# Tuning a nanobody against GroES

The surface this nanobody covers on GroES, the bacterial co-chaperonin, is built from β-strands and their adjoining loops. It offers exposed backbone along the N-terminal strand, a hydrophobic patch beside it, and charged side chains nearby.

Target sequence: MRIRPMYDRVVVRRLPVETKTSGGIVIPDKSAGKSTRGEVLAVGPGKLLDDGTTATLAVKTGDQVLFGEYAGTEISLDGDKVLIIKEQDILAVVEEDVEQEKAA

Starting nanobody: QVQLQESGGGLVQPGGSLRLSCAASGLTSDAHNMSWYRQAPGKERELVATTYSIGGITQYADSVKGRFTISRDNAKNTVSLQMNSLKPEDTAVYYCNLVELLEIYFGQYWGQGTQVTVSS

This is the structural model for those sequences.
């Protein structure tokens, strides 16, 4: 099954909520609620502008993004859950050291 | 197109170990998430473990944390699940799941499942 977001929509899969802070304080998974971070799975083609051009989105597949707790619509696909969110509701792209720290 | 082949299921005594493997073929993107789900008779399919396209990030269900380890070999597009300290409640059909990141869409694919039976 293939899912293609329309216009300025982005499909995101929530990342795990961290259970421990850098200060050593444990945040219980239950009390943290839903994660406000996600991995971009797909990016819509963009918004059609009045001049006939398409404004491409500022995020790309594989990006880690931050968003608000009420952002987007959650969709269940055979037990796998994804979030469909407009680009305007994405707050930030996380920039980390490339390839050096993300390799498994 | 995308096909998943699971292996490694079987019958094991409580406390034993099994290693499941899933190989993906027909991928057109290097960016993909691979996961293991399981479904016991009369129960809903549940997430067991997942890997994200963002390297080094994994997730486990609470019921298997500390006993199961998910790992992936990106060169072979293979994900494995090392299952240790198996319990009768781990008895289920285990399914491989793949989500392929294709820029303007994503694809979701399921394996046929492999039976794991932990008998006392």
């Amino acid at each position: 099954m293939r899912i293609r977001p329309m216009y300025d929509r982005v499909v995101v899969r929530r990342l795990p909520v961290e259970t421990k802070t850098s200060g050593g304080i444990v945040i219980p998974d239950k009390s943290a609620g839903k994660s406000t971070r996600g991995e971009v799975l797909a990016v819509g083609p963009g918004k059609l502008l009045d001049d006939g051009t398409t404004a491409t989105l500022a995020v790309k597949t594989g990006d880690q993004v931050l968003f608000g707790e009420y952002a987007g619509t959650e969709i269940s696909l055979d037990g796998d859950k994804v979030l469909i969110i407009k680009e305007q509701d994405i707050l930030a792209v996380v920039e980390e050291d490339v390839e050096q720290e993300k390799a498994a | 197109q995308v096909q998943l082949q699971e292996s490694g299921g079987g019958l094991v005594q409580p406390g034993g170990s099994l290693r499941l493997s899933c190989a993906a073929s027909g991928l057109t993107s290097d960016a993909h998430n691979m996961s293991w789900y399981r479904q016991a008779p009369g129960k809903e399919r549940e997430l067991v473990a997942t890997t994200y396209s963002i390297g080094g990030i994994t997730q486990y269900a609470d019921s298997v944390k500390g006993r199961f380890t998910i790992s992936r070999d990106n060169a072979k597009n293979t994900v494995s699940l090392q299952m240790n300290s198996l319990k009768p409640e781990d008895t289920a059909v285990y399914y491989c799941n793949l989500v392929e990141l294709l820029e303007i869409y994503f694809g979701q694919y399921w394996g046929q499942g492999t039976q794991v039976t932990v008998s006392s």

Numbering is sequential along each chain and follows no antibody scheme. The nanobody's CDR2 lies against target Arg13 to Pro16 and Glu39, while CDR3 pairs with the backbone of target Met1, Ile3 and Val43. All structures and binding changes here come from computer prediction, with nothing measured at the bench. Each mutant is made from, and compared with, the current lead, initially the starting nanobody.

## 1. Y52L+T58S

In CDR2, Tyr52 lies along target Arg13 to Pro16 and hydrogen-bonds to the Arg14 backbone, while Thr58 grazes target Pro16. The predicted effect is strongly negative, and no reliable pose emerges. Leucine lacks both the ring and the hydroxyl, a plausible cause, although the two mutations are not separated.

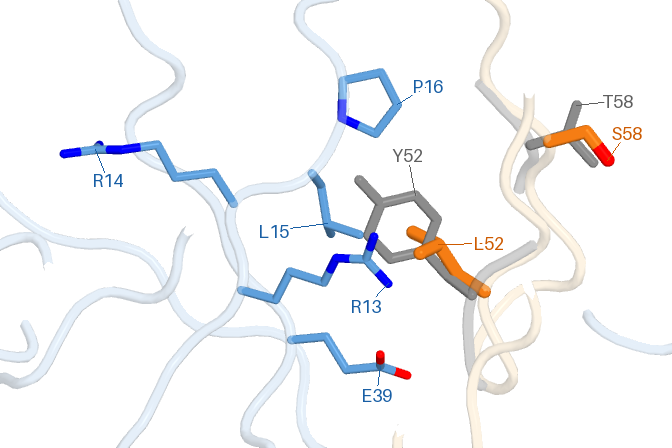
Y52L+T58S laid onto the earlier pose, with old side chains gray, new ones orange, and target Arg13 to Pro16 and Glu39 blue. In every panel, a dashed line is a polar contact in that particular model; only those that persist from model to model count as bonds in the text.

## 2. N33L+G55A+F106V

Asn33 in CDR1 hydrogen-bonds to target Glu39, and Gly55 has no steady partner. Phe106 in CDR3 pairs with the target Ile3 backbone and rests on the hydrophobic patch of Ile3, Val11, Leu41, Ala42, Leu77 and Val82. This mutant comes out far behind in the prediction, without a dependable pose. A lost hydrogen bond and reduced hydrophobic bulk could both contribute.

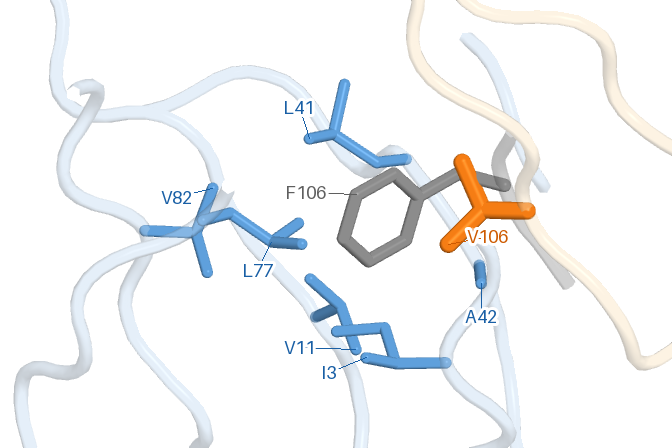
F106V among target Ile3, Val11, Leu41 and Leu77.

## 3. S53D+G55F

Ser53 holds target Glu39 through both backbone and side chain, whereas nearby Gly55 makes no lasting contact. The predicted effect is negative. The pose is uncertain, but aspartate may repel Glu39, or phenylalanine may strain a turn suited to glycine.

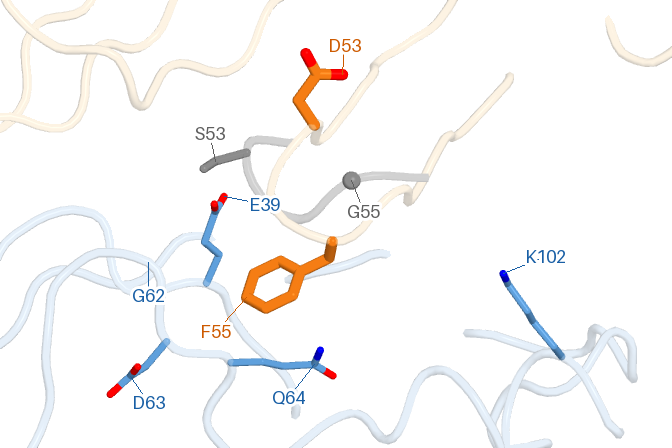
S53D+G55F near target Glu39, Gly62 and Gln64.

## 4. Y52D+F106Y

Tyr52 covers the target's Arg13 to Pro16 stretch, and Phe106 sits on its hydrophobic patch. Changing both leaves the mutant far behind in the prediction, with no convincing placement. Either the lost ring at 52 or a hydroxyl pushed among nonpolar side chains at 106 might be responsible.

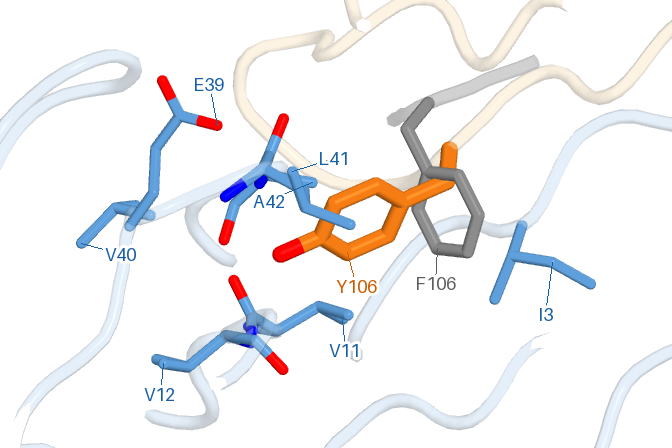
F106Y laid onto the earlier pose beside target Ile3, Val11 and Leu41.

## 5. S35D+T51H

Ser35 in CDR1 just reaches target Arg13, and Thr51 in CDR2 has no regular contact. Here the predicted effect is negative, and the pose is unresolved. Aspartate near arginine looks attractive on paper, so the contacts do not explain this result.

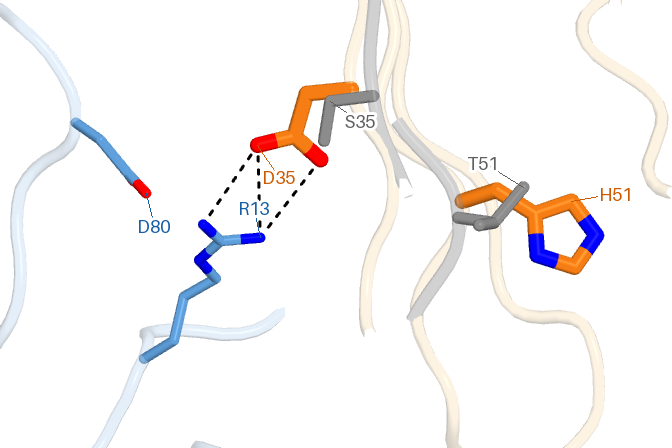
S35D+T51H with target Arg13 and Asp80.

## 6. T50E+Y105W

Thr50 hydrogen-bonds to target Arg13, while Tyr105 leans on target Arg2 and Arg4 and hydrogen-bonds to the former. The pair comes out behind in the prediction. Glu50 hardly meets Arg13, and Trp105 keeps the packing without the hydrogen bond. Binder Gln108 also loses its bond to the target Leu77 backbone. These missing polar contacts probably account for the decline; opposite charges do not guarantee a salt bridge.

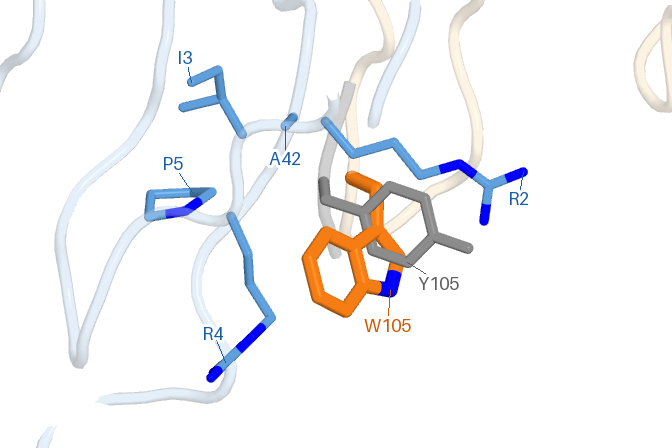
Y105W beside target Arg2 and Arg4.

## 7. F106V

This time Phe106, whose ring spans the target patch around Ile3 and Leu41, changes alone. The predicted effect is large and negative, with no trustworthy pose. In this background the nanobody seems to depend on the ring's hydrophobic coverage, and this mutation could suffice to explain mutant 2.

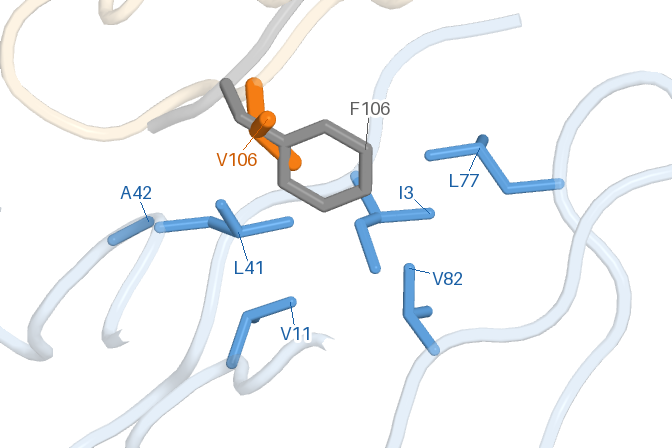
F106V facing target Ile3, Val11, Leu41, Ala42, Leu77 and Val82.

## 8. I104F

Ile104 in CDR3 only brushes target Ile3, Arg4, Pro5, Ala42 and Val43. Phenylalanine comes out ahead in the prediction, and this mutant becomes the current lead. The ring settles against target Val43, Gly44 and Pro45. Binder Val99 now also reaches target Arg13, and binder Leu101 reaches target Glu39 and Thr61. Glycine and proline offer a good surface for a flat ring, which likely turns a loose contact into one that steadies the loop.

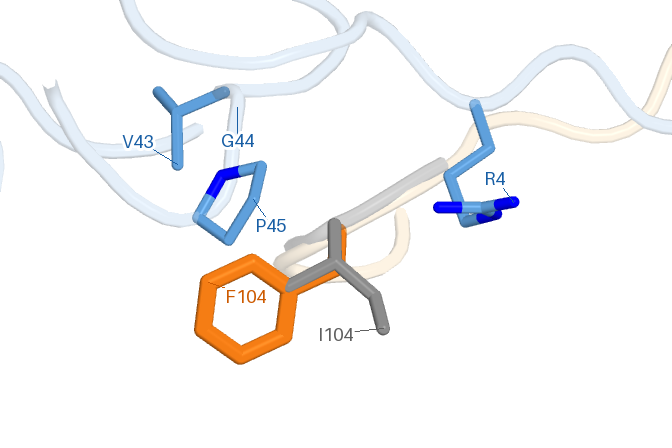
I104F with target Val43, Gly44 and Pro45.

## 9. I57V+F104V+Q108R

Ile57 rests on target Leu15 and Pro16, Phe104 covers target Val43 to Pro45, and Gln108 pairs with the target Met1 backbone. The prediction puts this mutant far behind and finds no settled pose. Shrinking two packing residues is a likely cost, though the added arginine may share the blame.

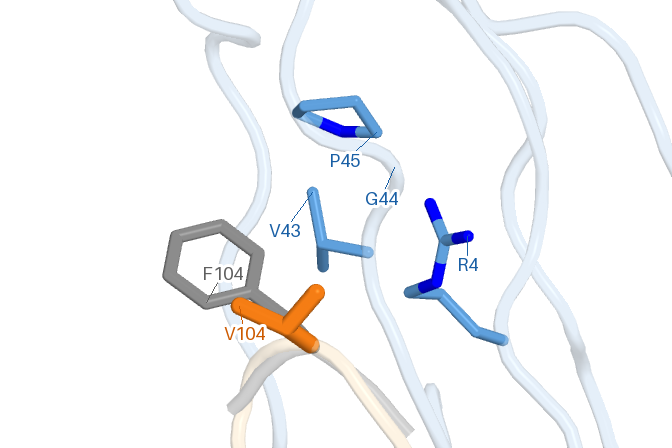
F104V near target Arg4 and Val43 to Pro45.

## 10. Y52N+V99R

Tyr52 contacts target Arg13 to Pro16 and Glu39, while Val99 in CDR3 touches target Arg13 and Leu41. The predicted effect is sharply negative. Without a reliable pose the cause is conjecture: asparagine offers little packing surface, and Arg99 would bring positive charge toward target Arg13.

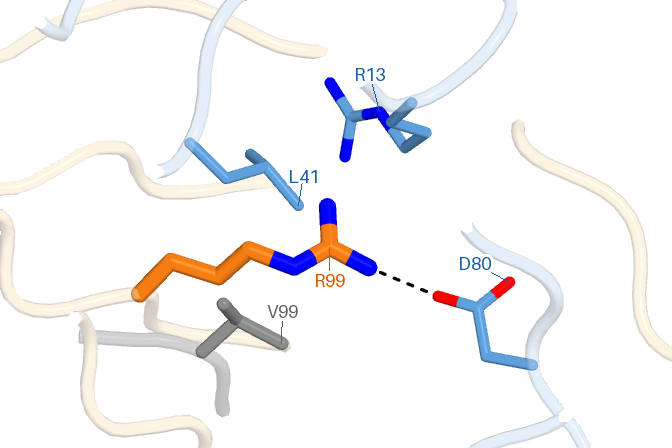
V99R with target Arg13, Leu41 and Asp80.

## 11. V99L+Y105S

Val99 sits against target Arg13 and Leu41; Tyr105 lies on target Arg2 and Arg4, hydrogen-bonding to Arg2. The predicted effect is positive, and both mutations join the current lead. Leu99 keeps only the Arg13 contact and Ser105 only Arg4, while binder Thr50 regains a hydrogen bond to target Arg13. Better seating around that arginine may help, but the contacts explain the gain poorly.

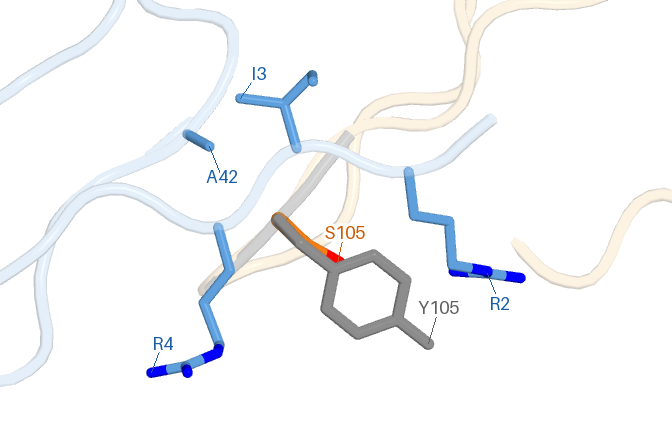
Y105S beside target Arg2 and Arg4.

## 12. T50V+L101Y+S105R

Thr50 hydrogen-bonds to target Arg13, Leu101 meets target Glu39, Leu41 and Thr61, and Ser105 touches target Arg4. This combination falls far behind in the prediction and cannot be placed reliably. Each change is suspect: valine removes a hydroxyl, tyrosine may crowd its site, and arginine would face the target's own arginines.

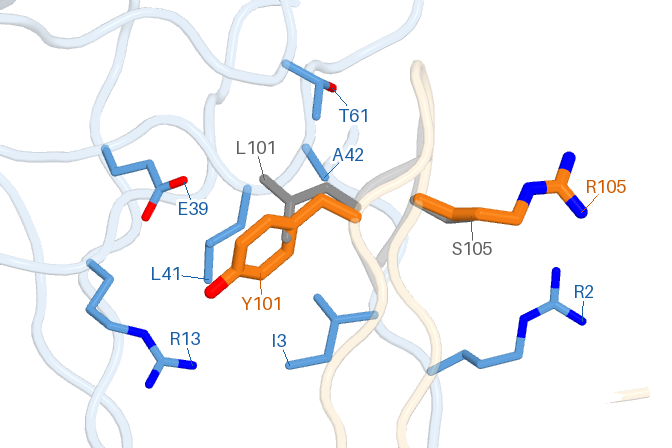
L101Y+S105R near target Arg2, Glu39, Leu41 and Thr61.

## 13. A31L+L102A

Ala31 in CDR1 has no steady contact, and Leu102 in CDR3 hydrogen-bonds to target Thr61 through its backbone. The mutant comes out ahead in the prediction and takes over as the current lead. Ala102 preserves the backbone bond, and Leu31 skims target Thr61 and Gly62. Binder Ser105 and Tyr109 gain hydrogen bonds to target Arg2, although binder Leu101 and Phe106 lose some packing. A small resettling of CDR3 may be the benefit, but neither mutation can be credited alone.

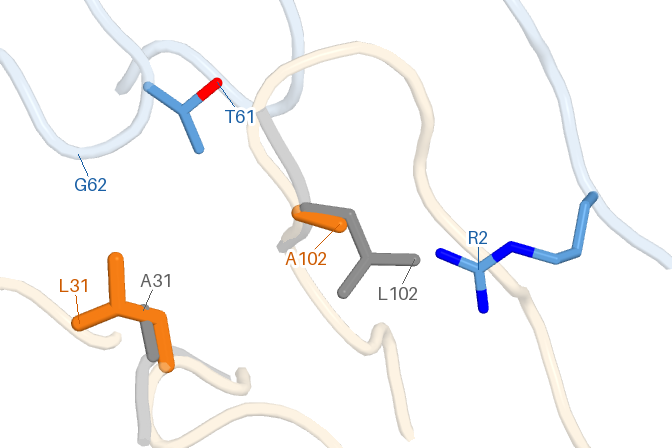
A31L+L102A with target Arg2, Thr61 and Gly62.

## 14. Y52E+A102V

Tyr52 spans target Arg13 to Pro16 and Glu39, and Ala102 makes the backbone bond to target Thr61. The predicted effect is heavily negative. Glu52 ends up beside the like-charged Glu39, and binder Ser53 and Ile54 lose their hydrogen bonds to that target residue. Val102 gives up Thr61 and merely grazes target Arg2. Repulsion plausibly loosens CDR2, with the change at 102 perhaps adding to the damage.

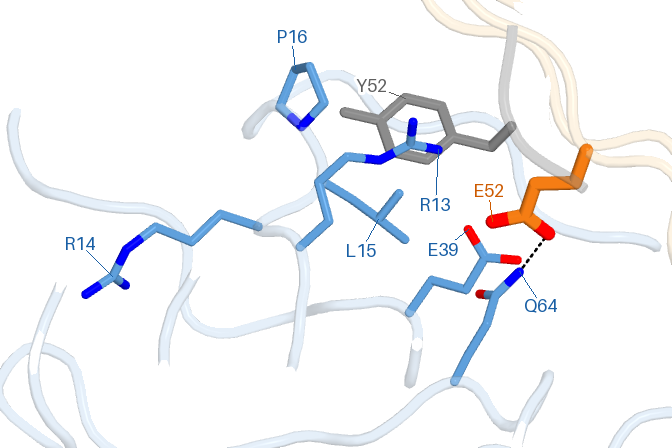
Y52E beside target Arg13 to Pro16 and Glu39.

## 15. I54L+F106V+Q108S

Ile54 contacts target Glu39 and Gln64, and Phe106 covers the hydrophobic patch. Gln108 lies against target Met1 and bonds to the Met1 and Leu77 backbones. Together the mutations have a positive predicted effect, and all three pass into the current lead.

Leu54 adds contact with target Leu15. Val106 retains the backbone pairing with target Ile3 and touches Ile3, Val11, Leu41, Ala42 and Leu77. Ser108 stays paired with target Met1 and hydrogen-bonds to target Asp80, which binder Asn97 and Leu99 now engage too. F106V was very costly in mutant 7, so its effect depends on context. Phe104 and the new Asp80 contacts may supply enough support for a smaller residue, though nothing shows that valine itself helps.

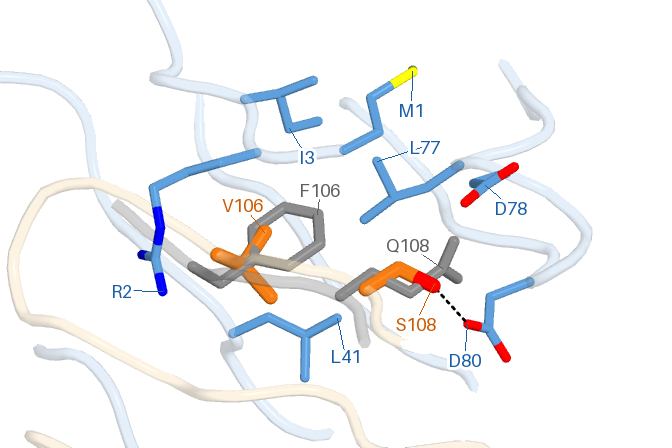
F106V+Q108S with target Met1, Ile3, Leu77 and Asp80.

## 16. N97H+S105Y+S108H

Asn97 and Ser108 both hydrogen-bond to target Asp80, and Ser105 to target Arg2. With larger rings at all three positions, the mutant comes out behind in the prediction. Tyr105 and His108 keep those bonds, but His97 only leans on Asp80. Despite new contacts elsewhere, binder Glu100 loses a salt bridge with target Arg2, and binder Val106 loses touch with target Val11. The extra bulk may shift CDR3 away from its better fit.

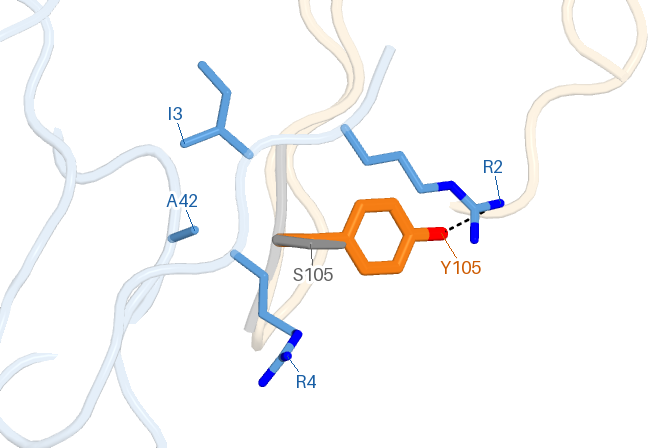
S105Y near target Arg2 and Arg4.

## 17. G55R+T58M

Gly55 has no stable partner, and Thr58 lightly touches target Pro16. The predicted effect is about neutral, so the current lead stands. Arg55 finds no steady contact and Met58 still only grazes Pro16, suggesting that both lie outside the working interface.

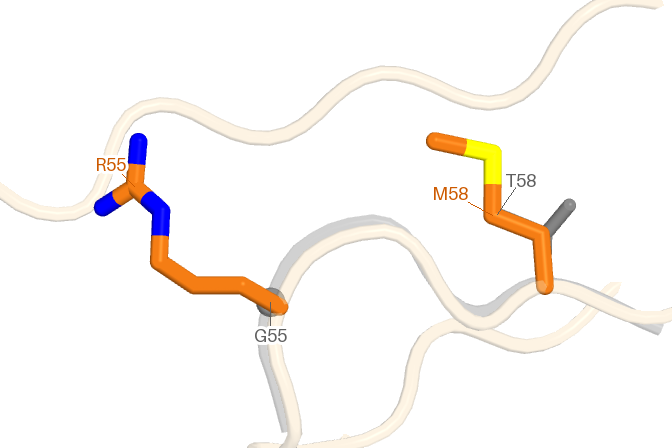
G55R+T58M, with no target residue close enough to draw.

## 18. E103M+V106N

Glu103 bonds through its backbone to target Val43 and Thr61, while Val106 pairs with target Ile3 and sits on the hydrophobic patch. The mutant lands far behind in the prediction, with no credible pose. A polar amide on that patch is the likelier problem, but a role for the lost glutamate cannot be excluded.

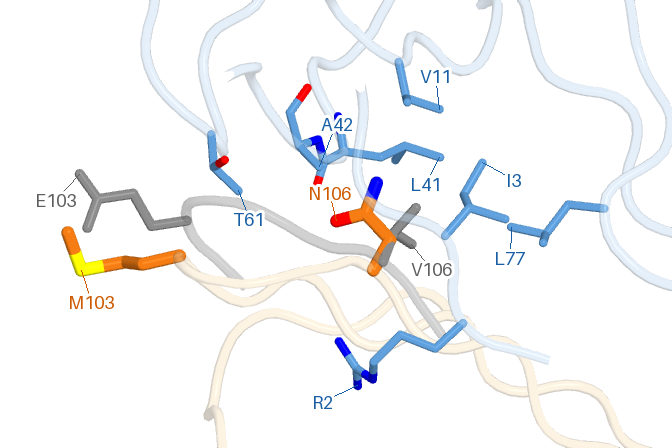
E103M+V106N laid onto the earlier pose near target Ile3, Leu41, Thr61 and Leu77.

## The best design and what the predictions favor

Mutant 15 is the best overall and comes out far ahead of the start in the prediction. It carries A31L+I54L+V99L+L102A+I104F+Y105S+F106V+Q108S, and its interface is modelled with confidence.

Final sequence: QVQLQESGGGLVQPGGSLRLSCAASGLTSDLHNMSWYRQAPGKERELVATTYSLGGITQYADSVKGRFTISRDNAKNTVSLQMNSLKPEDTAVYYCNLLELAEFSVGSYWGQGTQVTVSS

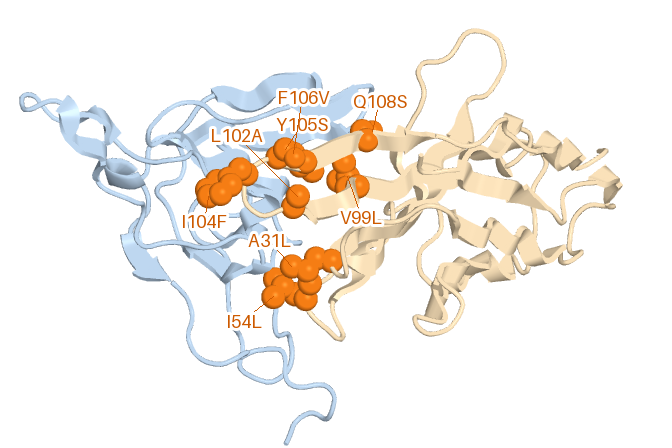
The final complex, with the target pale blue, the nanobody pale orange, and side chains that differ from the start as orange spheres.

The predictions favor a CDR3 that pairs backbone to backbone with target Val43, Ile3 and Met1 through binder positions 103, 106 and 108. An aromatic ring at 104, over target Val43 to Pro45, is the only improvement traced to a single mutation. Position 106 does best with a nonpolar side chain: phenylalanine in the starting context, with valine acceptable in the remodelled one. The favored combinations have leucine at 99 and 101, alanine at 102, and small polar residues at 97, 105 and 108 that hydrogen-bond to target Asp80 or Arg2.

On the CDR2 side, the predictions favor keeping Tyr52 along target Arg13 to Pro16, Thr50 bonded to target Arg13, and aliphatic residues at 54 and 57 against target Leu15. Target Glu39 is served by neutral hydrogen-bond donors, Ser53 and CDR1's Asn33. Combinations fare poorly when they replace Tyr52, put acids near target Glu39, set arginines against the target's arginines, or bring polar groups onto the hydrophobic patch, though each of these warnings rests on mutants with several changes.